# Nanobody design review: an archaeal Roadblock/LAMTOR2 domain-containing protein

The target is a Roadblock/LAMTOR2 domain-containing protein from Archaea.

Target sequence: MRTNQGKLVVNVAEKDILLKRFVGDFRKISGVEGCVITSSDGAILASDVSGNVNEEELGAITVFSAGIGSQLDSELKLGKLEKIVVEGPDYKIISIQSGPVFVGLSTAANVSVDMISSEVQDIASKLKEVV

Starting nanobody, numbered sequentially along the chain: QVQLVESGGGLVQPGGSLRLSCAASGFTFSDAIMSWVRQAPGEGFEWVSSITQSGSTFDGDSAKGRFTTSRDDAKNTLYLQMSNLQPEDTGVYYCATFRFPPPGTFRISWGQGTQVTVSS

This is the structural model for those sequences.
Amino acid sequence: MRTNQGKLVVNVAEKDILLKRFVGDFRKISGVEGCVITSSDGAILASDVSGNVNEEELGAITVFSAGIGSQLDSELKLGKLEKIVVEGPDYKIISIQSGPVFVGLSTAANVSVDMISSEVQDIASKLKEVV
Amino acid sequence: QVQLVESGGGLVQPGGSLRLSCAASGFTFSDAIMSWVRQAPGEGFEWVSSITQSGSTFDGDSAKGRFTTSRDDAKNTLYLQMSNLQPEDTGVYYCATFRFPPPGTFRISWGQGTQVTVSS
Repeated sequence: MRTNQGKLVVNVAEKDILLKRFVGDFRKISGVEGCVITSSDGAILASDVSGNVNEEELGAITVFSAGIGSQLDSELKLGKLEKIVVEGPDYKIISIQSGPVFVGLSTAANVSVDMISSEVQDIASKLKEVV
Repeated sequence: QVQLVESGGGLVQPGGSLRLSCAASGFTFSDAIMSWVRQAPGEGFEWVSSITQSGSTFDGDSAKGRFTTSRDDAKNTLYLQMSNLQPEDTGVYYCATFRFPPPGTFRISWGQGTQVTVSS
């Protein structure tokens, strides 16, 4: 393991590889058709989507829903917001903040968020530890 | 099934006014927080305003002083009165409902949107 300038360059490459692994792990959850990890500014840091999922749209909805959810949570003093579920007629999007990044998952409308919630949260908690 | 149907959009000149409506069904409207959200062409989504179950409003920066959000729980309808519209207000305006069935989870449903175009 290198320190100083060499460590910084190697750590950037390791972070990219780790983020790609995390999107793959989310994507393996039964019913998940797309996954993005974004910065707070909305930049897509990693993605793994099926052909029917537009990653730019998924990223935009992920960051937006997190922003409005945070604003409403603050205004209503709800505390402990853990996830946001956006329900459309043909799909669902699950938005989760993991430390400084946001995770967006796309599923078909008939997928039960409650049934996959444990797997989603487990991976999101591990992601939070490395970002 | 939650349904949200926006209406009242159209073409207006700068400085003009529009009133948007959102007809809601499939949930207990009086228990929900309702919001207006917009998306300009080629841009991300922007929060416009929210109105709580008690009628308290929270406005985004772009809406302050020009837009008024209201609700009529007897008619299951959300309204947005927009005044002094400018070209920057052009976009698709969406009605959204925020529901909180379990703690720690927001459930959001939205409509198909209504187009607002501000142009000379």

All structures and outcomes here are computed by models, and no effect described has been checked in the laboratory.

## The CDR3 strand beside Lys83 to Glu87

The first design combines S50G in CDR2 with F106I, I108Y and S109D in CDR3. It is less likely to bind than the starting nanobody, by the model, so the start remains the running best. There, binder Phe106 lies against target Leu72, Leu78, Leu81 and Ile84, and its backbone hydrogen-bonds with Lys83 and Val85. Binder Ile108 covers target Ile84 and Val86, while Ser50 and Ser109 only graze Leu72 and Glu87. The model does not settle on a trustworthy placement for the new design, so its contacts cannot be read. One possible factor is Asp109, which brings negative charge to the neighborhood of target Glu87.

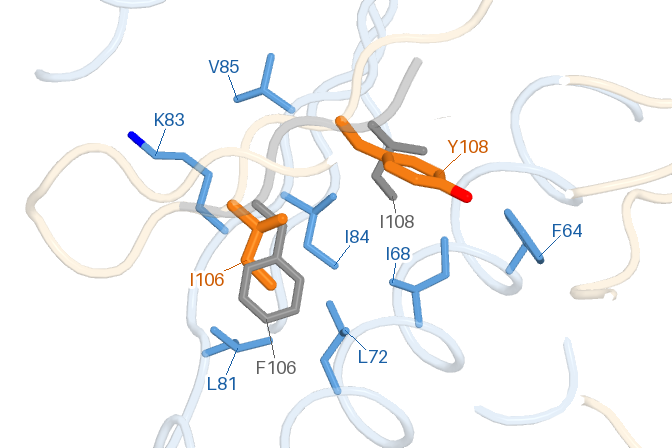
F106I and I108Y, with old side chains in gray, new ones in orange and target residues Phe64, Ile68, Leu72, Leu81, Lys83, Ile84 and Val85 in blue. Throughout, dashed lines are the polar contacts of just the one model drawn; the description keeps to bonds found in a majority of the models.

The next design carries S35Y in CDR1 and F98I, G104K and T105S in CDR3. Predicted affinity is lower, and the starting nanobody stays the running best. Before the change, binder Phe98 rests on target Ile68 and Leu72, Gly104 forms backbone hydrogen bonds with Glu82 and Lys83, and Thr105 both touches Lys83 and hydrogen-bonds to it. Ser35 makes only slight contact with Ile68. The replacements again leave no reliable pose. Tyr35 is much larger than serine and may crowd the helix, though four changes at once hide the share of each.

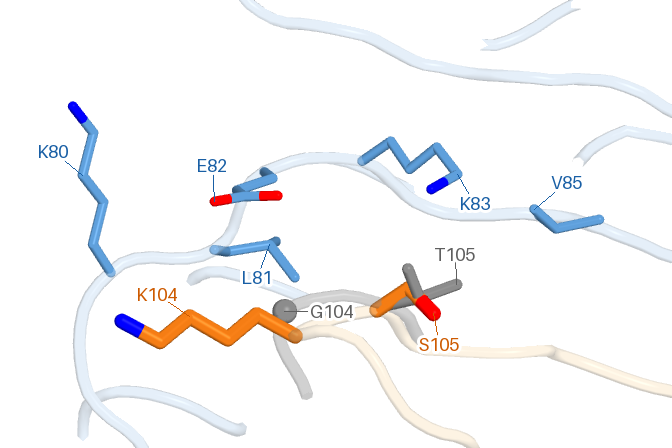
G104K and T105S beside target residues Lys80, Leu81, Glu82, Lys83 and Val85.

G104A and R107K, both in CDR3, make up the following design. It is expected to bind less well, and neither replacement is kept. Binder Gly104 supplies the backbone hydrogen bonds with target Glu82 and Lys83, and Arg107 forms a salt bridge with Glu87. Lysine keeps the positive charge at 107, so charge alone does not account for the loss. Even the small side chain of Ala104 may be unwelcome where glycine has none, but the predicted placement is too uncertain to show this.

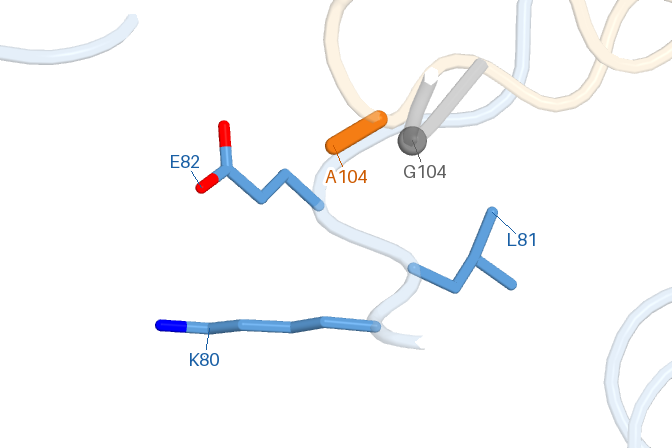
G104A beside target residues Lys80, Leu81 and Glu82.

## CDR1, CDR2 and CDR3 around the target helix

Here the replacements are I33L in CDR1, F58L in CDR2, and G104E and S109M in CDR3. The model predicts a loss, and the running best is unchanged. Binder Ile33 sits on target Leu76 and Phe58 on Glu75, while Gly104 holds its backbone hydrogen bonds with Glu82 and Lys83. Ser109 has little more than a light touch on Glu87. No dependable pose shows what the new side chains do. Glu104 would bring negative charge close to target Glu82, a likely source of repulsion, but the other three replacements may contribute.

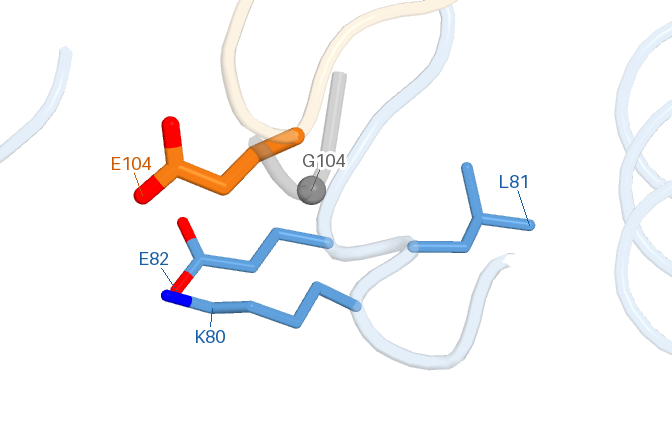
G104E beside target residues Lys80, Leu81 and Glu82.

I33Q in CDR1 is joined by F98N, F100R and F106Y in CDR3. The predicted loss is large, and the starting nanobody remains the reference. Binder Ile33 meets target Leu76, Phe98 meets Ile68 and Leu72, and Phe100 meets Leu78. Phe106 spans Leu72, Leu78, Leu81 and Ile84. Three of the changes put strongly polar or charged groups where greasy ones had faced largely greasy target residues, which probably costs favorable burial. The new contacts themselves cannot be trusted, and the design does not isolate Tyr106.

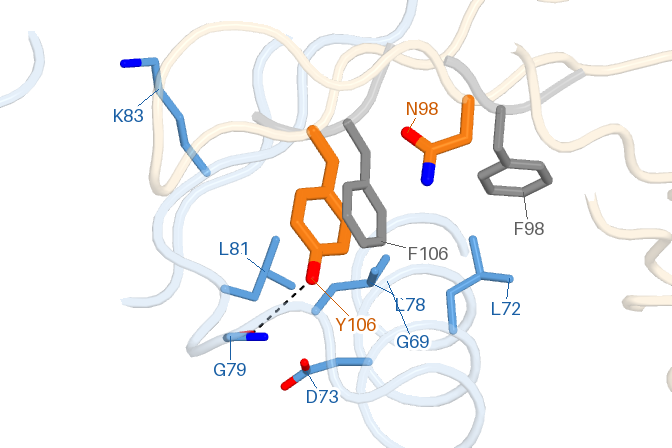
F106Y and F98N beside target residues Gly69, Leu72, Asp73, Leu78, Gly79, Leu81 and Lys83.

The next design pairs S50L in CDR2 with T105K in CDR3. Predicted affinity is far lower, and both replacements are dropped. Binder Ser50 barely reaches target Leu72, whereas Thr105 contacts Lys83 and hydrogen-bonds to it. Lys105 would set a positive charge near the target's own lysine, so repulsion is a reasonable suspicion. The interface is not modelled with confidence, and Leu50 could also be harmful.

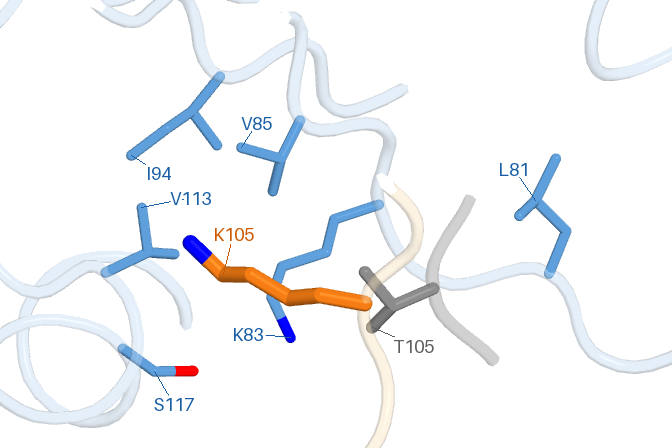
T105K, laid onto the earlier design's pose, beside target residues Leu81, Lys83, Val85, Ile94, Val113 and Ser117.

## CDR2 and the tip of CDR3

F58V in CDR2 and P101Y in CDR3 come next. This design is more likely to bind, by the model, and becomes the running best with both replacements carried forward. Binder Val58 still touches target Glu75, as Phe58 did, and position 101 has no lasting target contact either before or after. Phe106 gives up its contact with Asp73. These contacts do not explain the gain, nor do they show which replacement matters more.

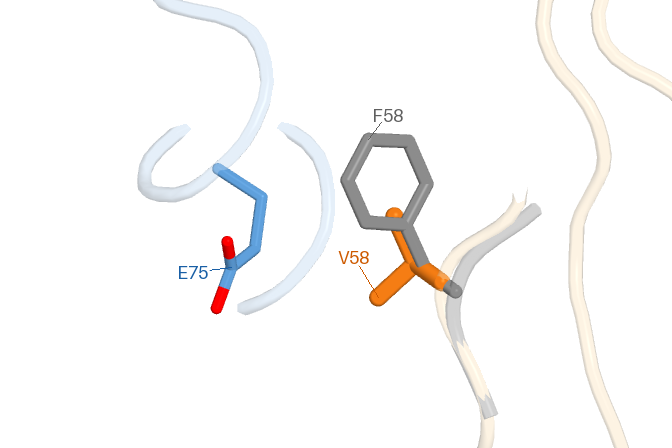
F58V beside target residue Glu75.

F100P and I108L are then added in CDR3. The result is a further predicted gain, and this design becomes the running best. Binder Phe100 had covered target Leu78, but Pro100 keeps no stable target contact. Leu108 retains Ile84 and Val86, adds Ser65, and keeps the backbone hydrogen bonds with Val85 and Glu87. Phe106 no longer touches Leu72. The slightly broader reach of Leu108 may help, while the benefit of Pro100, if there is one, is not visible in the contacts.

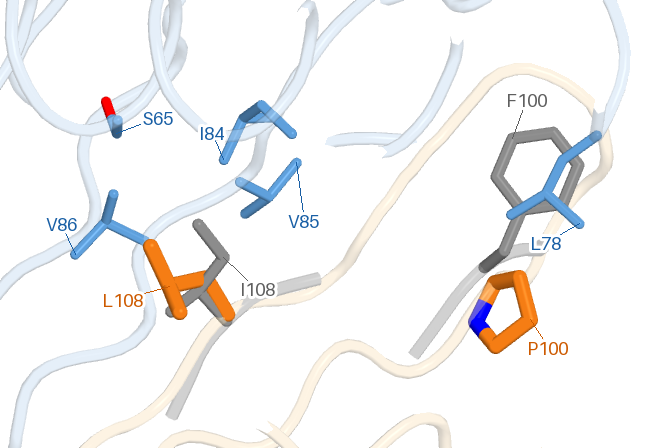
I108L and F100P beside target residues Ser65, Leu78, Ile84, Val85 and Val86.

## The turn at Gly104 and Thr105

I33L in CDR1 and G104D in CDR3 form the next design. A large predicted loss follows, so the running best keeps Ile33 and Gly104. Binder Leu33 still covers target Leu76 and adds Leu72, so this position loses no contact. Asp104, by contrast, loses the backbone hydrogen bonds with Glu82 and Lys83 and only skims Lys83 and Gln121. The hydrogen bond from Thr105 to Lys83 goes too, as does Leu108's contact with Ile84. Negative charge near Glu82 may be what disturbs this turn.

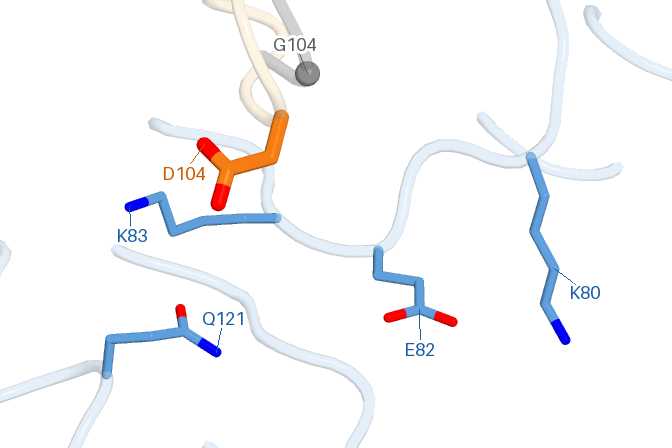
G104D beside target residues Lys80, Glu82, Lys83 and Gln121.

The following pair, T105P and F106Y, lies wholly within CDR3. Predicted affinity falls sharply, and neither replacement is retained. Binder Pro105 still touches target Lys83 but loses the hydrogen bond that Thr105 made, as expected for a side chain with no polar group. Neighboring Gly104 also loses its backbone hydrogen bonds with Glu82 and Lys83. Tyr106 keeps Leu78, Leu81 and its own backbone hydrogen bonds with Lys83 and Val85, though it leaves Ile84. The visible damage centers on 104 and 105, but the design does not test them separately from Tyr106.

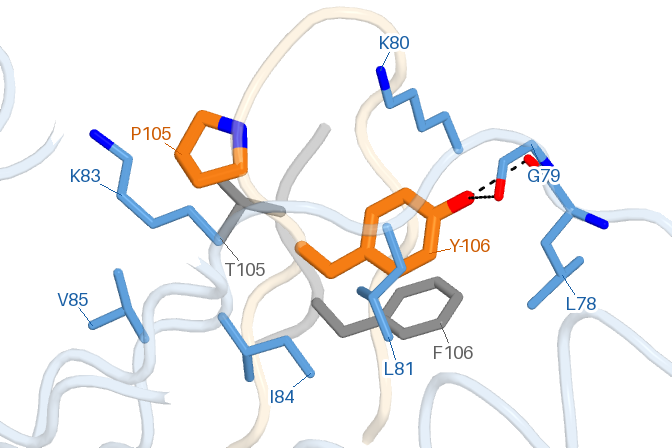
F106Y and T105P beside target residues Leu78, Gly79, Lys80, Leu81, Lys83, Ile84 and Val85.

## CDR3 between the helix and Asp114

The next design brings together F29I in CDR1 and F98L, P102S and F106Y in CDR3. It is more likely to bind, by the model, and all four replacements enter the running best. Binder Ser102 hydrogen-bonds to target Asp114, which Pro102 had only brushed; this new polar contact may contribute to the gain. Tyr106 again holds Leu78, Leu81 and the backbone hydrogen bonds with Lys83 and Val85. Leu98 makes lighter contact than Phe98 did, and position 29 has no stable target contact before or after. There are costs as well: Arg99 loses its salt bridge with Glu87, and Leu108 loses a backbone hydrogen bond to the same residue. Elsewhere, Tyr101 now reaches Val113.

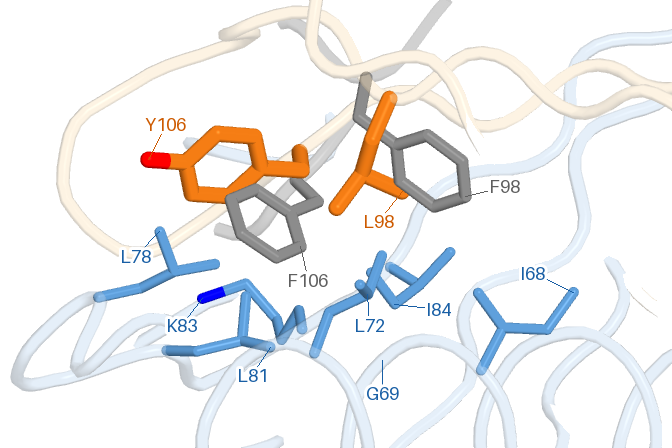
F106Y and F98L beside target residues Ile68, Gly69, Leu72, Leu78, Leu81, Lys83 and Ile84.

S35T in CDR1 and Y101K in CDR3 are tried together. Predicted affinity is essentially unchanged, and the running best stays as it was. Binder Thr35 grazes target Leu72 just as Ser35 did. At 101, tyrosine's contacts with Val85 and Val113 give way to a salt bridge between Lys101 and Asp114. One interaction may roughly pay for the other.

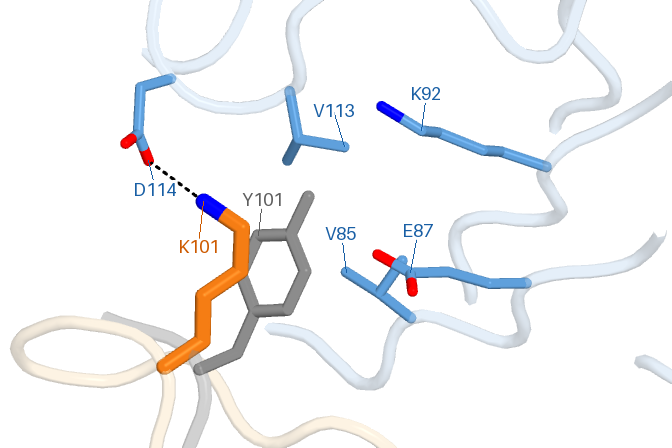
Y101K beside target residues Val85, Glu87, Lys92, Val113 and Asp114.

## CDR1 and CDR2 facing Leu72 and Glu75

S35D in CDR1 and S50D in CDR2 make the next design. It is expected to bind less well, and the two serines remain. Binder Asp35 still only skims target Leu72. Asp50 presses more firmly on Leu72 than Ser50 did, but its negative charge lies close to that of Glu75. Repulsion there is a plausible reason for the loss, although Asp35 is not ruled out.

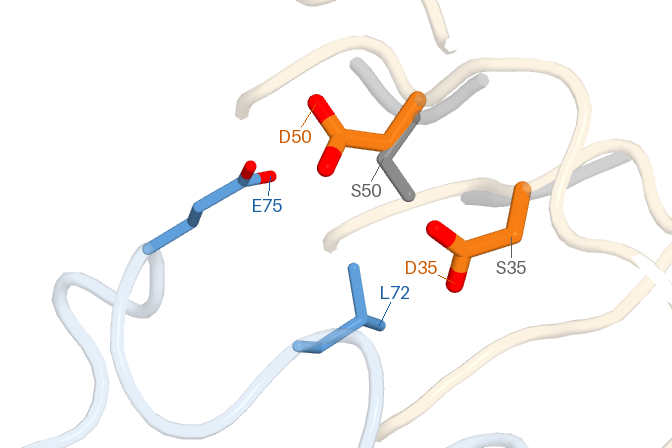
S50D and S35D beside target residues Leu72 and Glu75.

The next design contains V58T in CDR2 and L98Y, Y101W and G104F in CDR3. The model gives it a large loss, and none of the four is carried forward. Binder Val58 had been resting on target Leu76; Thr58 leaves it and lightly touches Glu75. Tyr98 contacts Ile68, Leu72 and Ile84, Trp101 keeps Val85 and Val113 while adding Glu87, and Phe104 covers Lys80 and Glu82 with the backbone hydrogen bonds intact. The more polar Thr58 may suit Leu76 less well, but that seems a small cause for so large a drop, and the contacts leave most of it unexplained.

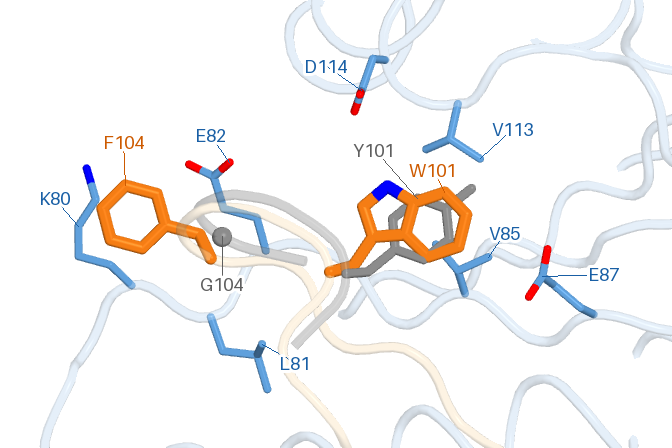
G104F and Y101W beside target residues Lys80, Leu81, Glu82, Val85, Glu87, Val113 and Asp114.

S35Y in CDR1 is combined with L98F, Y101R and S102Y in CDR3. Predicted affinity is far lower, and the running best is kept. In it, binder Ser35 and Leu98 touch target Leu72 lightly, Tyr101 meets Val85 and Val113, and Ser102 hydrogen-bonds to Asp114. The new design has no pose firm enough to interpret. Added bulk at 35 may again crowd the helix, but the effects of the four replacements cannot be separated.

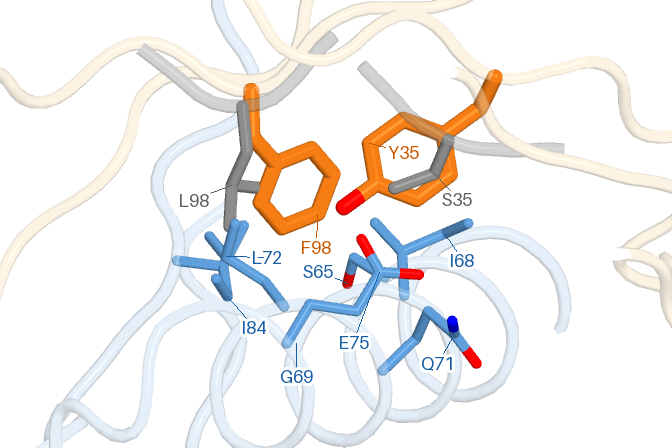
L98F and S35Y beside target residues Ser65, Ile68, Gly69, Gln71, Leu72, Glu75 and Ile84.

## Ile33 and Thr105 on either side of the interface

I33M in CDR1 and T105W in CDR3 form this design. It is less likely to bind, by the model, and both replacements are set aside. Binder Met33 keeps target Leu76, exchanges Leu78 for Leu81, and adds Leu72. Trp105 spreads over Lys83, Ile84, Val85, Ile94, Ile96 and Val113, and hydrogen-bonds to Ser117. Yet the Thr105 hydrogen bond to Lys83 is lost, along with Gly104's backbone hydrogen bonds to Glu82 and Lys83. Large Trp105 may gain its contacts at the expense of that turn.

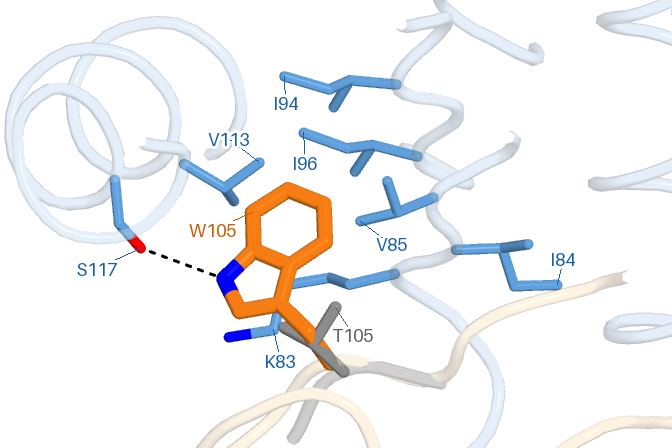
T105W beside target residues Lys83, Ile84, Val85, Ile94, Ile96, Val113 and Ser117.

## The best design and what this target wants

The best design carries F29I, F58V, F98L, F100P, P101Y, P102S, F106Y and I108L, and its predicted affinity is far higher than the start's.

Final nanobody: QVQLVESGGGLVQPGGSLRLSCAASGFTISDAIMSWVRQAPGEGFEWVSSITQSGSTVDGDSAKGRFTTSRDDAKNTLYLQMSNLQPEDTGVYYCATLRPYSPGTYRLSWGQGTQVTVSS

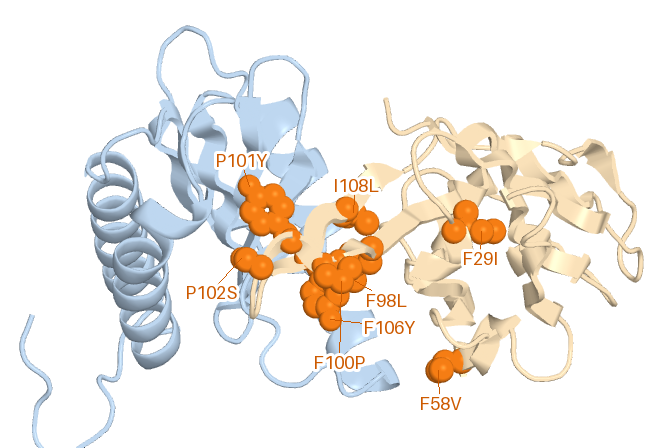
The whole final complex, with the target in pale blue, the binder in pale orange and side chains that differ from the start as orange spheres.

The predictions favor a CDR3 strand held by backbone hydrogen bonds beside target Lys83 and Val85. Position 104 is best left as glycine: alanine, lysine, glutamate, aspartate and phenylalanine all appear only in weaker designs, though never alone. Threonine suits 105, where it can hydrogen-bond to Lys83; serine, lysine, proline and tryptophan all accompany losses. Arg107 pairs with Glu87, and its one replacement, lysine, came in a weaker design.

Around this strand, the target wants greasy side chains of moderate size. Leucine at 108 reaches Phe64, Ser65 and Ile84, and isoleucine at 33 covers Leu76 and Leu78. Valine at 58 is favored over the leucine and threonine tried there, with the usual caution about combined changes. Position 106 needs a large aromatic: phenylalanine and tyrosine both occur in strong designs, but tyrosine also occurs in poor ones, so its own effect is unsettled. Leucine at 98 belongs to the best design, without proof that it improves on phenylalanine by itself.

Near Asp114, Ser102 offers a useful hydrogen bond, while 101 appears to accept either tyrosine or lysine. Facing Leu72, small residues fit best at 35 and 50. What to avoid, on these predictions, is bulk at 35, negative charge near Glu75 or Glu82, positive charge at 105 beside Lys83, and any new contact bought by giving up the hydrogen bonds at 104 and 105.